# Design review: a minibinder against a DUF4426 domain-containing protein

The target is a DUF4426 domain-containing protein from Alteromonadaceae.

Target sequence: MNQRHIAYLLPLVTAFFLLLSGQAAAEQKKQLGDWDVHFIVVNTTFFTPEVARSYGIVRSKYNALVNISVLDKATKEAQVVSVSGTATNLLGTVKSLTFKRVQEEDAIYYLAPLSFNDRETFRFNIEVQRGNDTQTLKFQQEMFVE

Starting binder sequence: DNKEIMAILEALYEILEELEEIEEAVDADDADADEVEEALDEIEEILKKLQKKVPGNLALQFEIIYLMQFIMKIRHKLQ

Backbone model:
């Protein structure tokens, strides 16, 4: 019985960390310099209309949302950084990502909309910068209309 | 409310474990597709209910949505 139910002593933020700590479904974290950079790309249709309105998310079966979170690797504290980047499909079409910062309590998210066609694959090239520290996050994801 | 949030976190963790087991069985070609789809439908309904309980908690929204996308990944493997 190795149930995590006894871990009620974990802070509320740990649910996000549990999913981001490298569960089998998604390797959604990269260690870049002194940072753990967490990323996920989701279809906007998974948000309820109410939640999407609250955060200025335009729901569409052709819209995704890119979410970047930057944590200090040693302290696990969320970092205020500059986030910029592009998503390039396999045909070479480049789409710029415009990130908005959203902060809730101790969590900081950088959210960017991304339009896509069914089964379109994007190579992401995202720069994270704070002062003299500049790191590049690269990953690839196929998008499905859901 | 901390008690409700903690109960939701427990449910999400249990769902994650169940989805990992289902995915493992599907990857090993050791699962009946109809039984998998039924299980995924039940889990998806639970996630939608949890999602409506926490409209102002973006962290939980992303965790719930991650699991919804996990369901869709498994569905894509079933064709």
């Amino acid at each position: 019985m190795n149930q995590r139910h006894i871990a009620y002593l974990l802070p509320l933020v740990t649910a996000f960390f549990l999913l981001l700590s490298g569960q089998a479904a998604a390797e959604q974290k990269k260690q870049l310099g002194d940072w753990d950079v967490h990323f996920i790309v989701v279809n906007t249709t998974f948000f309820t209309p109410e939640v999407a309105r609250s955060y200025g998310i335009v729901r569409s079966k052709y819209n995704a949302l890119v979410n970047i979170s930057v944590l200090d690797k040693a302290t696990k504290e969320a970092q205020v950084v500059s986030v910029s980047g592009t998503a390039t499909n396999l045909l070479g079409t480049v789409k710029s990502l415009t990130f908005k910062r959203v902060q809730e309590e101790d969590a900081i998210y950088y959210l960017a909309p991304l339009s896509f066609n069914d089964r379109e694959t994007f190579r992401f090239n995202i720069e994270v910068q704070r002062g003299n520290d500049t790191q590049t996050l690269k990953f690839q994801q196929e998008m499905f209309v859901e | 409310d901390n008690k409700e949030i903690m109960a939701i976190l427990e449910a999400l963790y249990e769902i994650l474990e169940e989805l990992e087991e289902i995915e493992e069985a599907v990857d090993a070609d050791d699962a009946d597709a109809d039984e998998v789809e039924e299980a995924l439908d039940e889990i998806e309904e639970i996630l939608k209910k949890l999602q409506k309980k926490v409209p102002g908690n973006l962290a939980l929204q992303f965790e719930i949505i991650y699991l919804m996308q996990f369901i869709m990944k498994i569905r894509h493997k079933l064709q």

All structures and binding effects described here are computed predictions, not measurements.

## 1. Gln51Glu/Phe62Trp/Glu63Gly

In the starting design, the first parent, Gln51 hydrogen-bonds to the backbone of target Phe46. Phe62 sits among target Ile40, Phe47, Leu65, Asn67 and Leu111, and Glu63 meets target Phe16.

The edits are predicted to weaken binding greatly, and the parent stays. Glu51 loses the hydrogen bond, Gly63 loses contact, and Trp62 reaches target Tyr55 in a shifted pose. Glutamate's inability to donate a hydrogen bond, tryptophan's bulk and glycine's flexibility could each contribute.

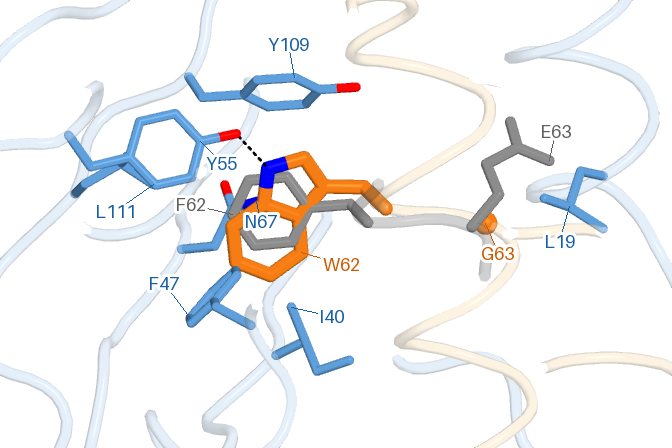
Phe62Trp/Glu63Gly near target Ile40, Phe47 and Tyr55, with old side chains gray, new ones orange and target residues blue. Throughout, dashed lines are the polar contacts of just the one model drawn; the text counts only contacts that most of the models share.

## 2. Gly56Gln/Ile65Lys/Met72Phe

The binder's loop residue Gly56 grazes target Tyr55 and Glu104. On helix 3, Ile65 lies against target Val42, Phe46 and Phe47, and Met72 against target Glu146.

The prediction for this mutant: a much worse binder, which is dropped. It has no reliable pose from which to read contacts, but placing lysine's charge on a hydrophobic patch is a plausible cause.

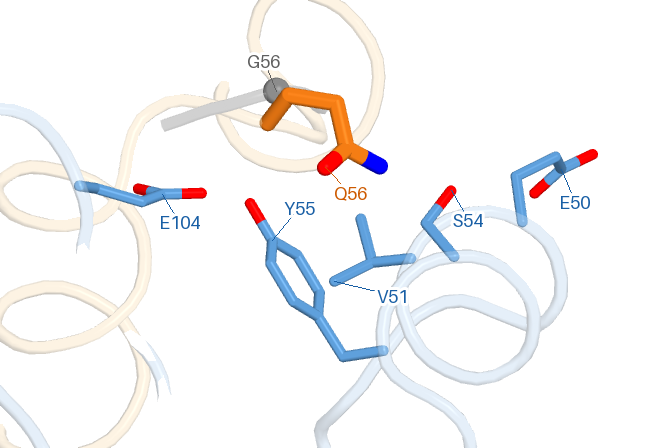
Gly56Gln, laid onto the parent's pose, near target Val51, Tyr55 and Glu104.

## 3. Tyr13Phe/Asn57Tyr/Gln61Leu

Tyr13 only brushes target Leu18, as Asn57 does target Tyr55 and Glu104. Gln61 rests on target Val51.

Of parent and mutant, neither is predicted to bind clearly better, so the parent stays. Phe13 meets target Phe16, Tyr57 reaches target Ile6, and Leu61 adds target Phe47 and Tyr55. The binder moves, however, and lost packing on target Ile40 and Val42 may cancel these gains.

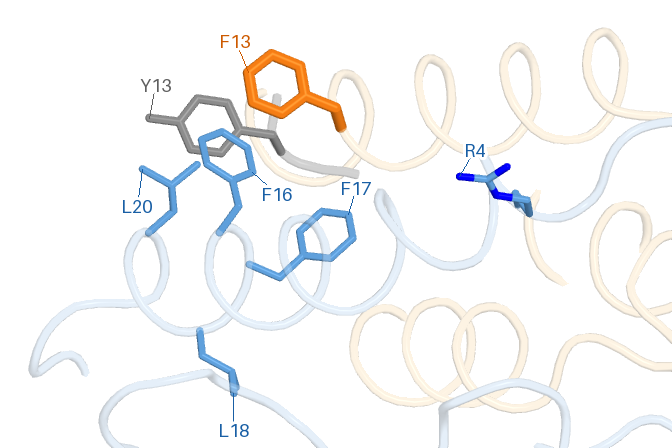
Tyr13Phe near target Phe16, Phe17 and Leu18.

## 4. Met6Gly/Phe70Leu

Met6, on helix 1, touches target Leu12, while Phe70 has no lasting contact.

Should these edits be adopted, the target is expected to be held about as tightly, and they are left out. Neither new residue engages the target, which suggests that the Met6 contact is dispensable.

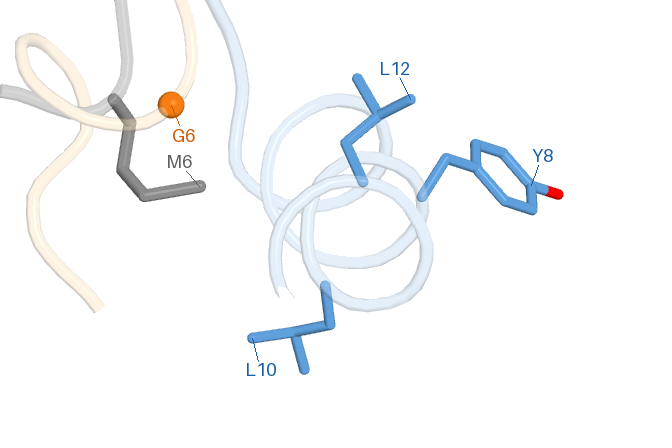
Met6Gly near target Tyr8, Leu10 and Leu12.

## 5. Leu58Ile/Phe62Ala/Glu63Asp

Leu58 lies against target Tyr55 and Tyr109, and its backbone hydrogen-bonds to target Glu104. Phe62 covers the patch around target Ile40 and Phe47, and Glu63 meets target Phe16.

The edits sharply weaken predicted binding and are discarded. The mutant cannot be placed on the target with confidence. Alanine probably leaves the patch underfilled, though isoleucine's branching and aspartate's low helix propensity may also matter.

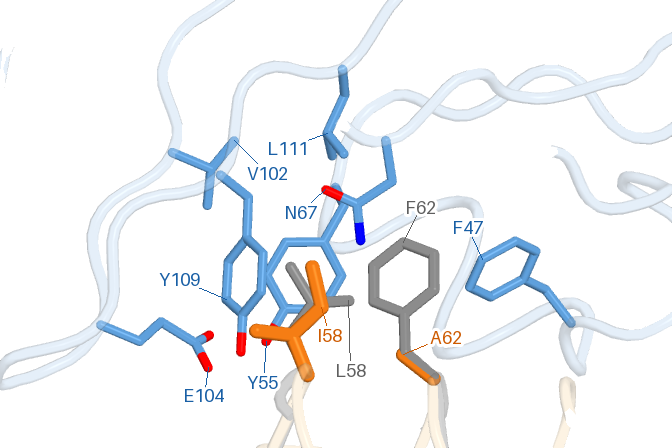
Leu58Ile/Phe62Ala, laid onto the parent's pose, near target Phe47, Tyr55 and Tyr109.

## 6. Gln69Trp/Lys73Tyr

Gln69 hydrogen-bonds to the backbone of target Val41 and Asn43 and leans on target Val42 and Phe46. Lys73 has no regular partner.

The computed result: essentially no change in binding, and the parent stays. Trp69 loses those hydrogen bonds and only skims the surface, while Tyr73 bonds to the backbone of target Ala25. That bond, with new packing on target Tyr109 and Phe144, may offset the loss.

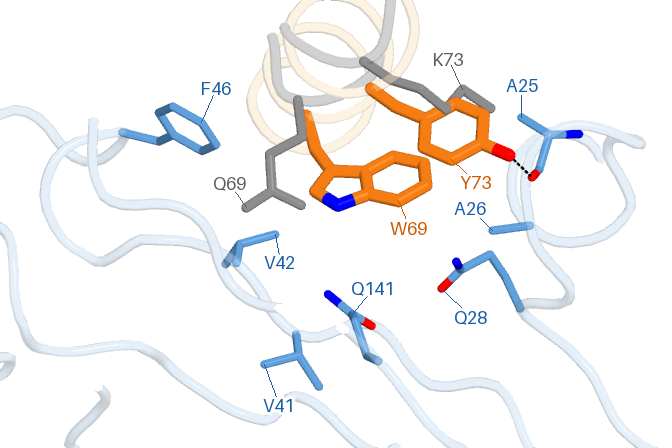
Gln69Trp/Lys73Tyr near target Ala25, Val41, Val42 and Phe46.

## 7. Glu10Tyr/Gln69Leu

Glu10 makes no stable contact, whereas Gln69 bonds to the target backbone at Val41 and Asn43.

Of parent and mutant, the better predicted binder is by far the parent, which stays. Tyr10 finds no partner, Leu69 keeps only target Phe46, and binder His76 loses target Phe144 and Glu146. The likely cost is that leucine's side chain cannot hydrogen-bond, and little here makes up for it.

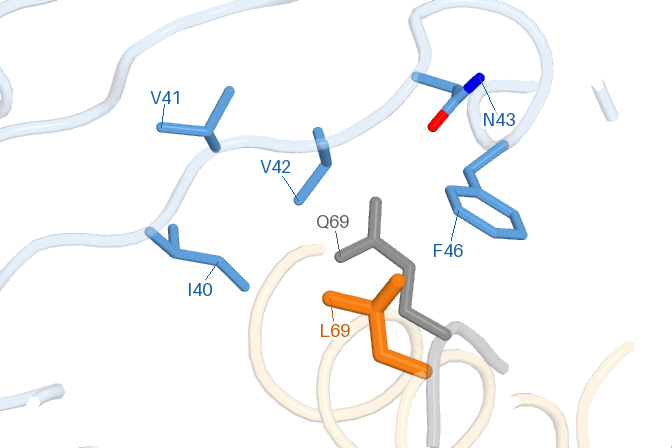
Gln69Leu near target Val41, Asn43 and Phe46.

## 8. Glu44Phe/Met72Tyr

Glu44, on helix 2, has no persistent contact, and Met72 touches target Glu146.

With these edits adopted, the target is predicted to be held more tightly, and the mutant becomes the parent. Both new rings lie against target Phe46, and Tyr72 retains target Glu146. Fuller burial of the target's aromatic ring probably explains the gain, though neither edit is tested alone.

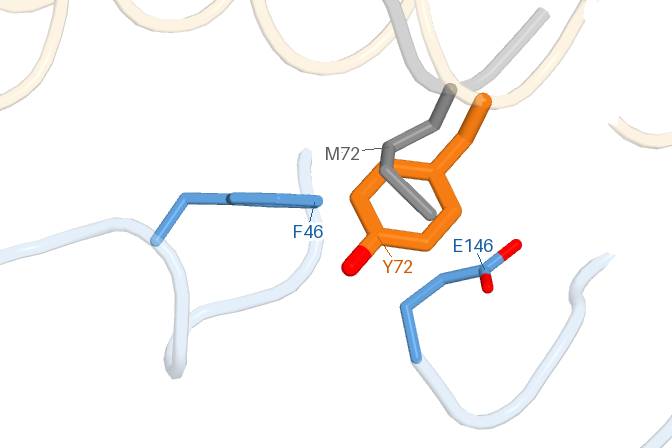
Met72Tyr near target Phe46 and Glu146.

## 9. Phe62Leu/Ile65Ala/Tyr72Leu

In the new parent, Phe62 spans target Ile40, Val42, Phe47, Leu65, Asn67, Tyr109 and Leu111. Binder Ile65 meets target Val42, Phe46 and Phe47, and Tyr72 meets target Phe46 and Glu146.

The edits strengthen predicted binding, and all three pass into the next parent. Leu62 keeps target Ile40, Phe47, Asn67 and Tyr109, Ala65 keeps target Val42 and Phe47, and Leu72 adds target Phe144. As the pose adjusts, Gln69 trades its bond to target Val41 for another to target Asn43. Smaller nonpolar side chains may together let helix 3 seat better, despite the contacts given up.

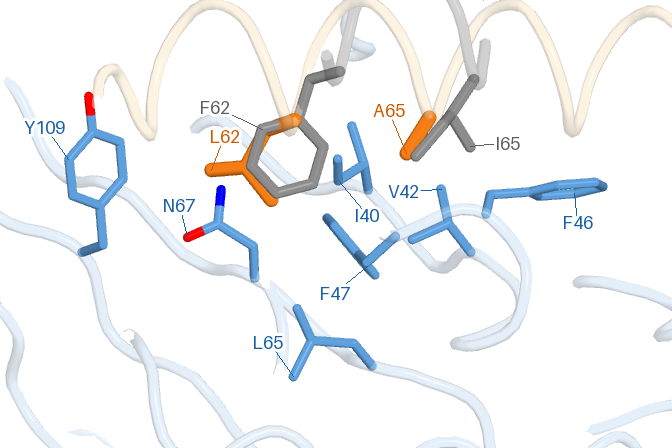
Phe62Leu/Ile65Ala near target Ile40, Val42, Phe47 and Tyr109.

## 10. Leu12Arg/Pro55Ala

Binder Leu12 has no sustained contact, and Pro55, in the loop before helix 3, grazes target Glu50, Val51 and Tyr55.

The prediction for this pair: a worse binder, which is not kept. Arg12 stays off the target, and Ala55 brushes only target Val51. The contacts explain little, though losing proline may loosen the loop, or arginine may disturb the binder's own packing.

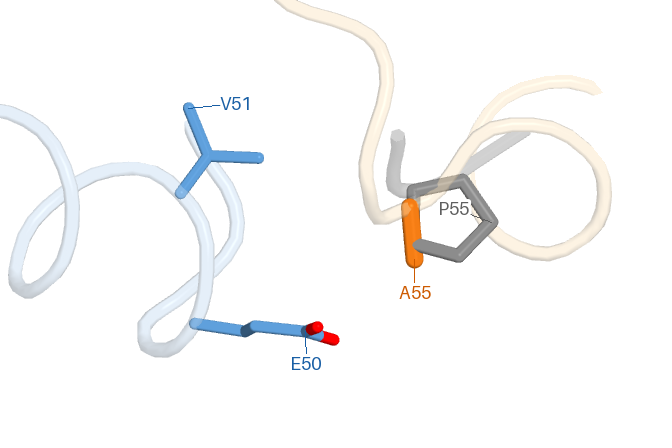
Pro55Ala near target Glu50 and Val51.

## 11. Gln61Asn/Tyr66Asp

Gln61 rests on target Val51, and Tyr66 on target Ile40.

Between parent and mutant, the prediction favors neither, so the parent stays. Asn61 keeps its partner and adds target Phe47, while Asp66 still reaches target Ile40. Shorter polar side chains appear adequate at both positions.

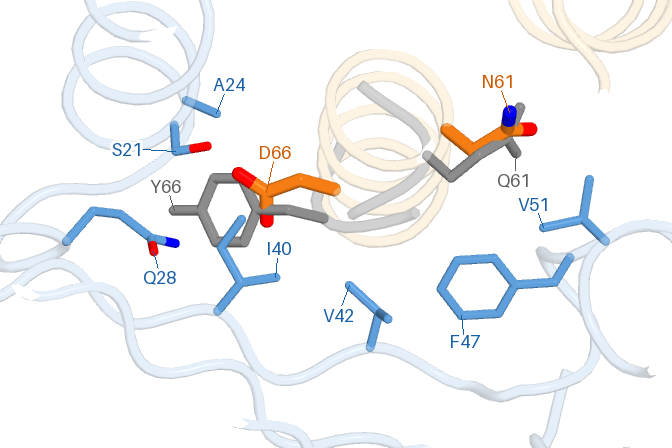
Gln61Asn/Tyr66Asp near target Ile40, Phe47 and Val51.

## 12. Glu20Gln/Lys53Tyr/Tyr66Asp

Glu20 and Lys53 have no steady partners, and Tyr66 touches target Ile40.

Should these edits be adopted, the modelled hold on the target would be about the same, and the parent is retained. Asp66 adds a hydrogen bond to target Gln28, Gln20 and Tyr53 remain free, and binder Gln51 slips off target Thr48. The new bond may gain little over bonding to water.

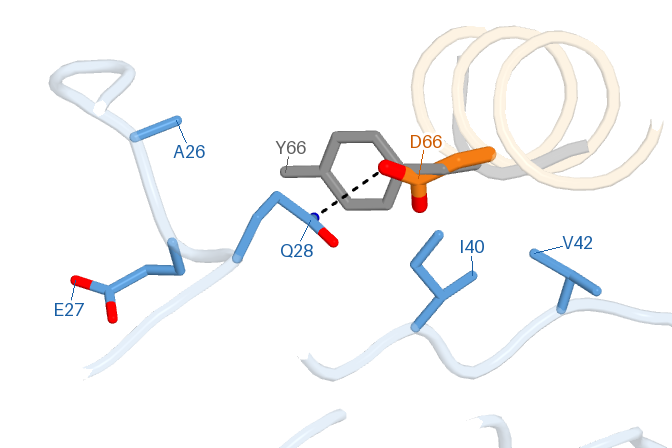
Tyr66Asp near target Gln28, Ile40 and Val42.

## 13. Glu20Gln/Lys53Tyr/Gln61Asn

Of the residues replaced, only Gln61 has a consistent contact, with target Val51.

The edits leave predicted binding about unchanged and are not carried forward. Gln20 now touches target Gln23, Asn61 again adds target Phe47, and Tyr53 stays free. These additions seem too marginal to matter.

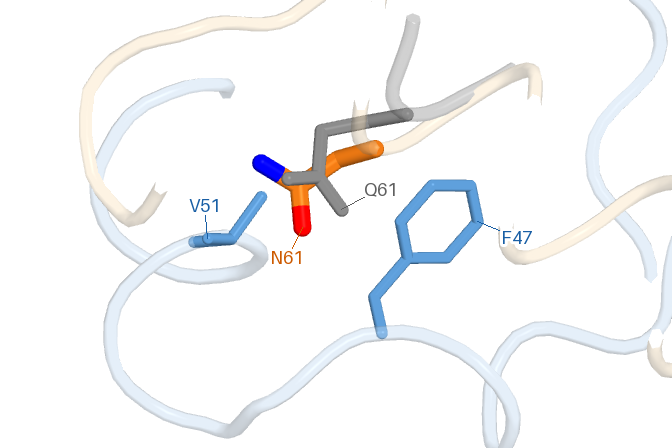
Gln61Asn near target Phe47 and Val51.

## 14. Leu50Phe/Tyr66Asp

Leu50 does not engage the target, while Tyr66 lies on target Ile40.

The computed outcome: no appreciable change in binding, and the parent stays. Phe50 finds no partner, and Asp66 again bonds to target Gln28 while touching target Ile40. Its repeated tolerance suggests that position 66 needs no aromatic ring.

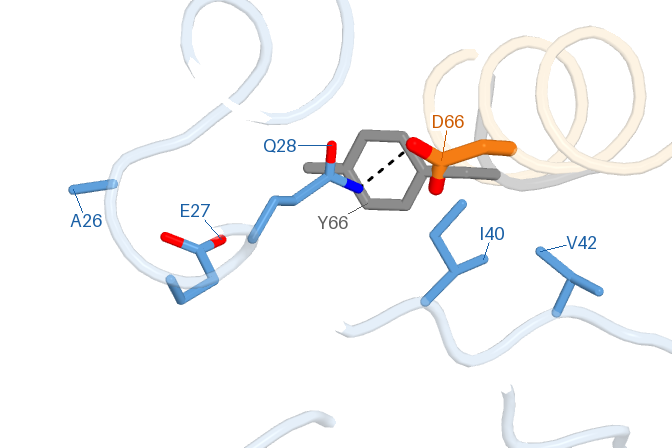
Tyr66Asp near target Glu27, Gln28 and Ile40.

## 15. Lys53Tyr/Ala59Gly

Lys53 makes no lasting contact, and Ala59 only skims target Tyr109.

Of parent and mutant, neither is the clearly better binder in the model, so the parent remains. Tyr53 is again unengaged, and the Gly59 backbone hydrogen-bonds to target Tyr109. Glycine's cost to helix stability may cancel any benefit.

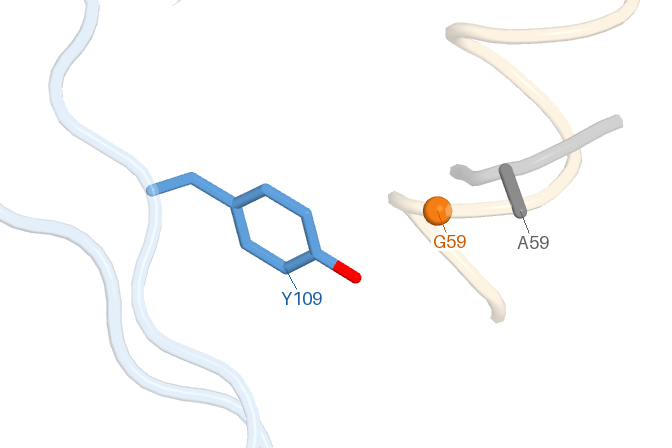
Ala59Gly beside target Tyr109.

## 16. Met68Ala/Gln69His

Met68 lies against target Phe46. Gln69 touches target Val42 and Phe46 and hydrogen-bonds to target Asn43, including its backbone.

Should these edits be adopted, the target is predicted to be held more weakly, so the parent stays. Ala68 still touches target Phe46, but His69 turns toward target Gln141 and Phe144, bonding to the former. Losing the bonds to target Asn43 is a likely cost, and alanine may also shield target Phe46 less well.

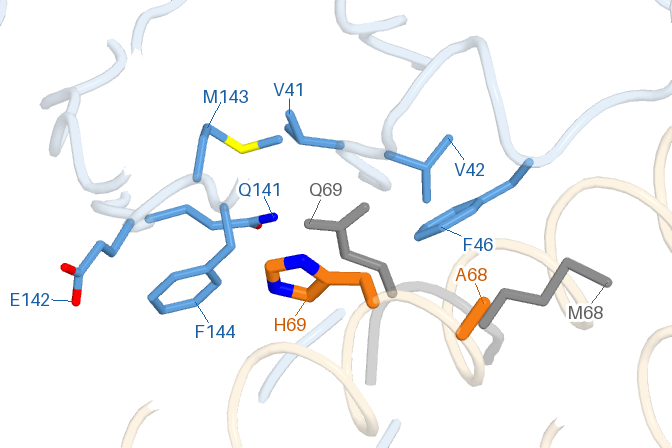
Met68Ala/Gln69His near target Phe46, Gln141 and Phe144.

## 17. Met6Ile/Leu58Asn/Gln69Ile

Met6 has no stable contact in this parent. Leu58 sits against target Tyr55 and Tyr109, and Gln69 bonds to target Asn43.

The edits are predicted to weaken binding greatly and are dropped. No dependable pose emerges. The chemistry is plausibly mismatched at both interface sites, with a polar amide facing aromatic rings and a hydrocarbon facing hydrogen-bonding groups.

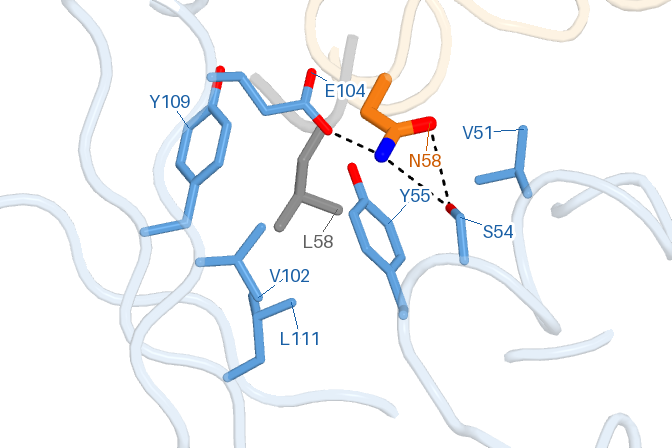
Leu58Asn, laid onto the parent's pose, near target Tyr55, Glu104 and Tyr109.

## The final design and what the target wants

The best design is mutant 9, which carries Glu44Phe/Phe62Leu/Ile65Ala/Met72Leu relative to the start and is predicted to bind far better than the starting design.

Final binder sequence: DNKEIMAILEALYEILEELEEIEEAVDADDADADEVEEALDEIFEILKKLQKKVPGNLALQLEIAYLMQFILKIRHKLQ

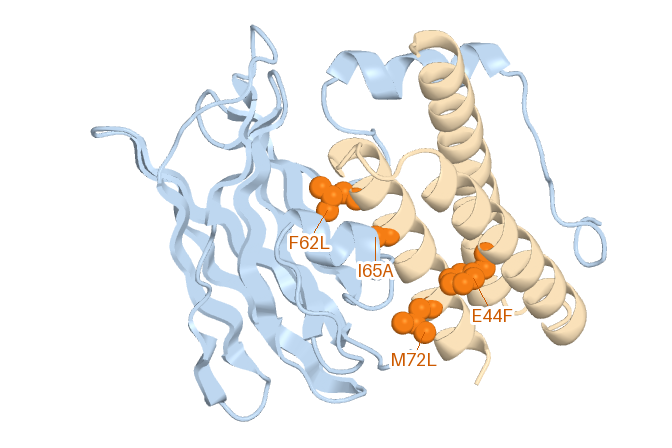
The final complex, with the target pale blue, the binder pale orange and side chains that differ from the start as orange spheres.

The predictions favor an interface carried by binder helix 3, with modestly sized nonpolar side chains. Leu58 meets target Tyr55 and Tyr109, Leu62 covers target Ile40 and Phe47, and Ala65 fits against target Val42 and Phe47. They also favor surrounding target Phe46 with binder Phe44, Met68 and Leu72. Glutamines supply the polar anchors, with Gln51 bonding to the backbone of target Phe46 and Gln69 to target Asn43. Because every mutant combines edits, these preferences are inferences.

Predicted binding suffers in mutants with tryptophan or alanine at binder position 62, glutamate at 51, lysine at 65, or a replacement for Pro55 or Leu58. Gln69 is best kept, since its loss is tolerated only in Gln69Trp/Lys73Tyr. Binder positions 20, 53, 61 and 66 accept the substitutions tried without predicted gain, so an added contact alone is a poor reason to keep an edit.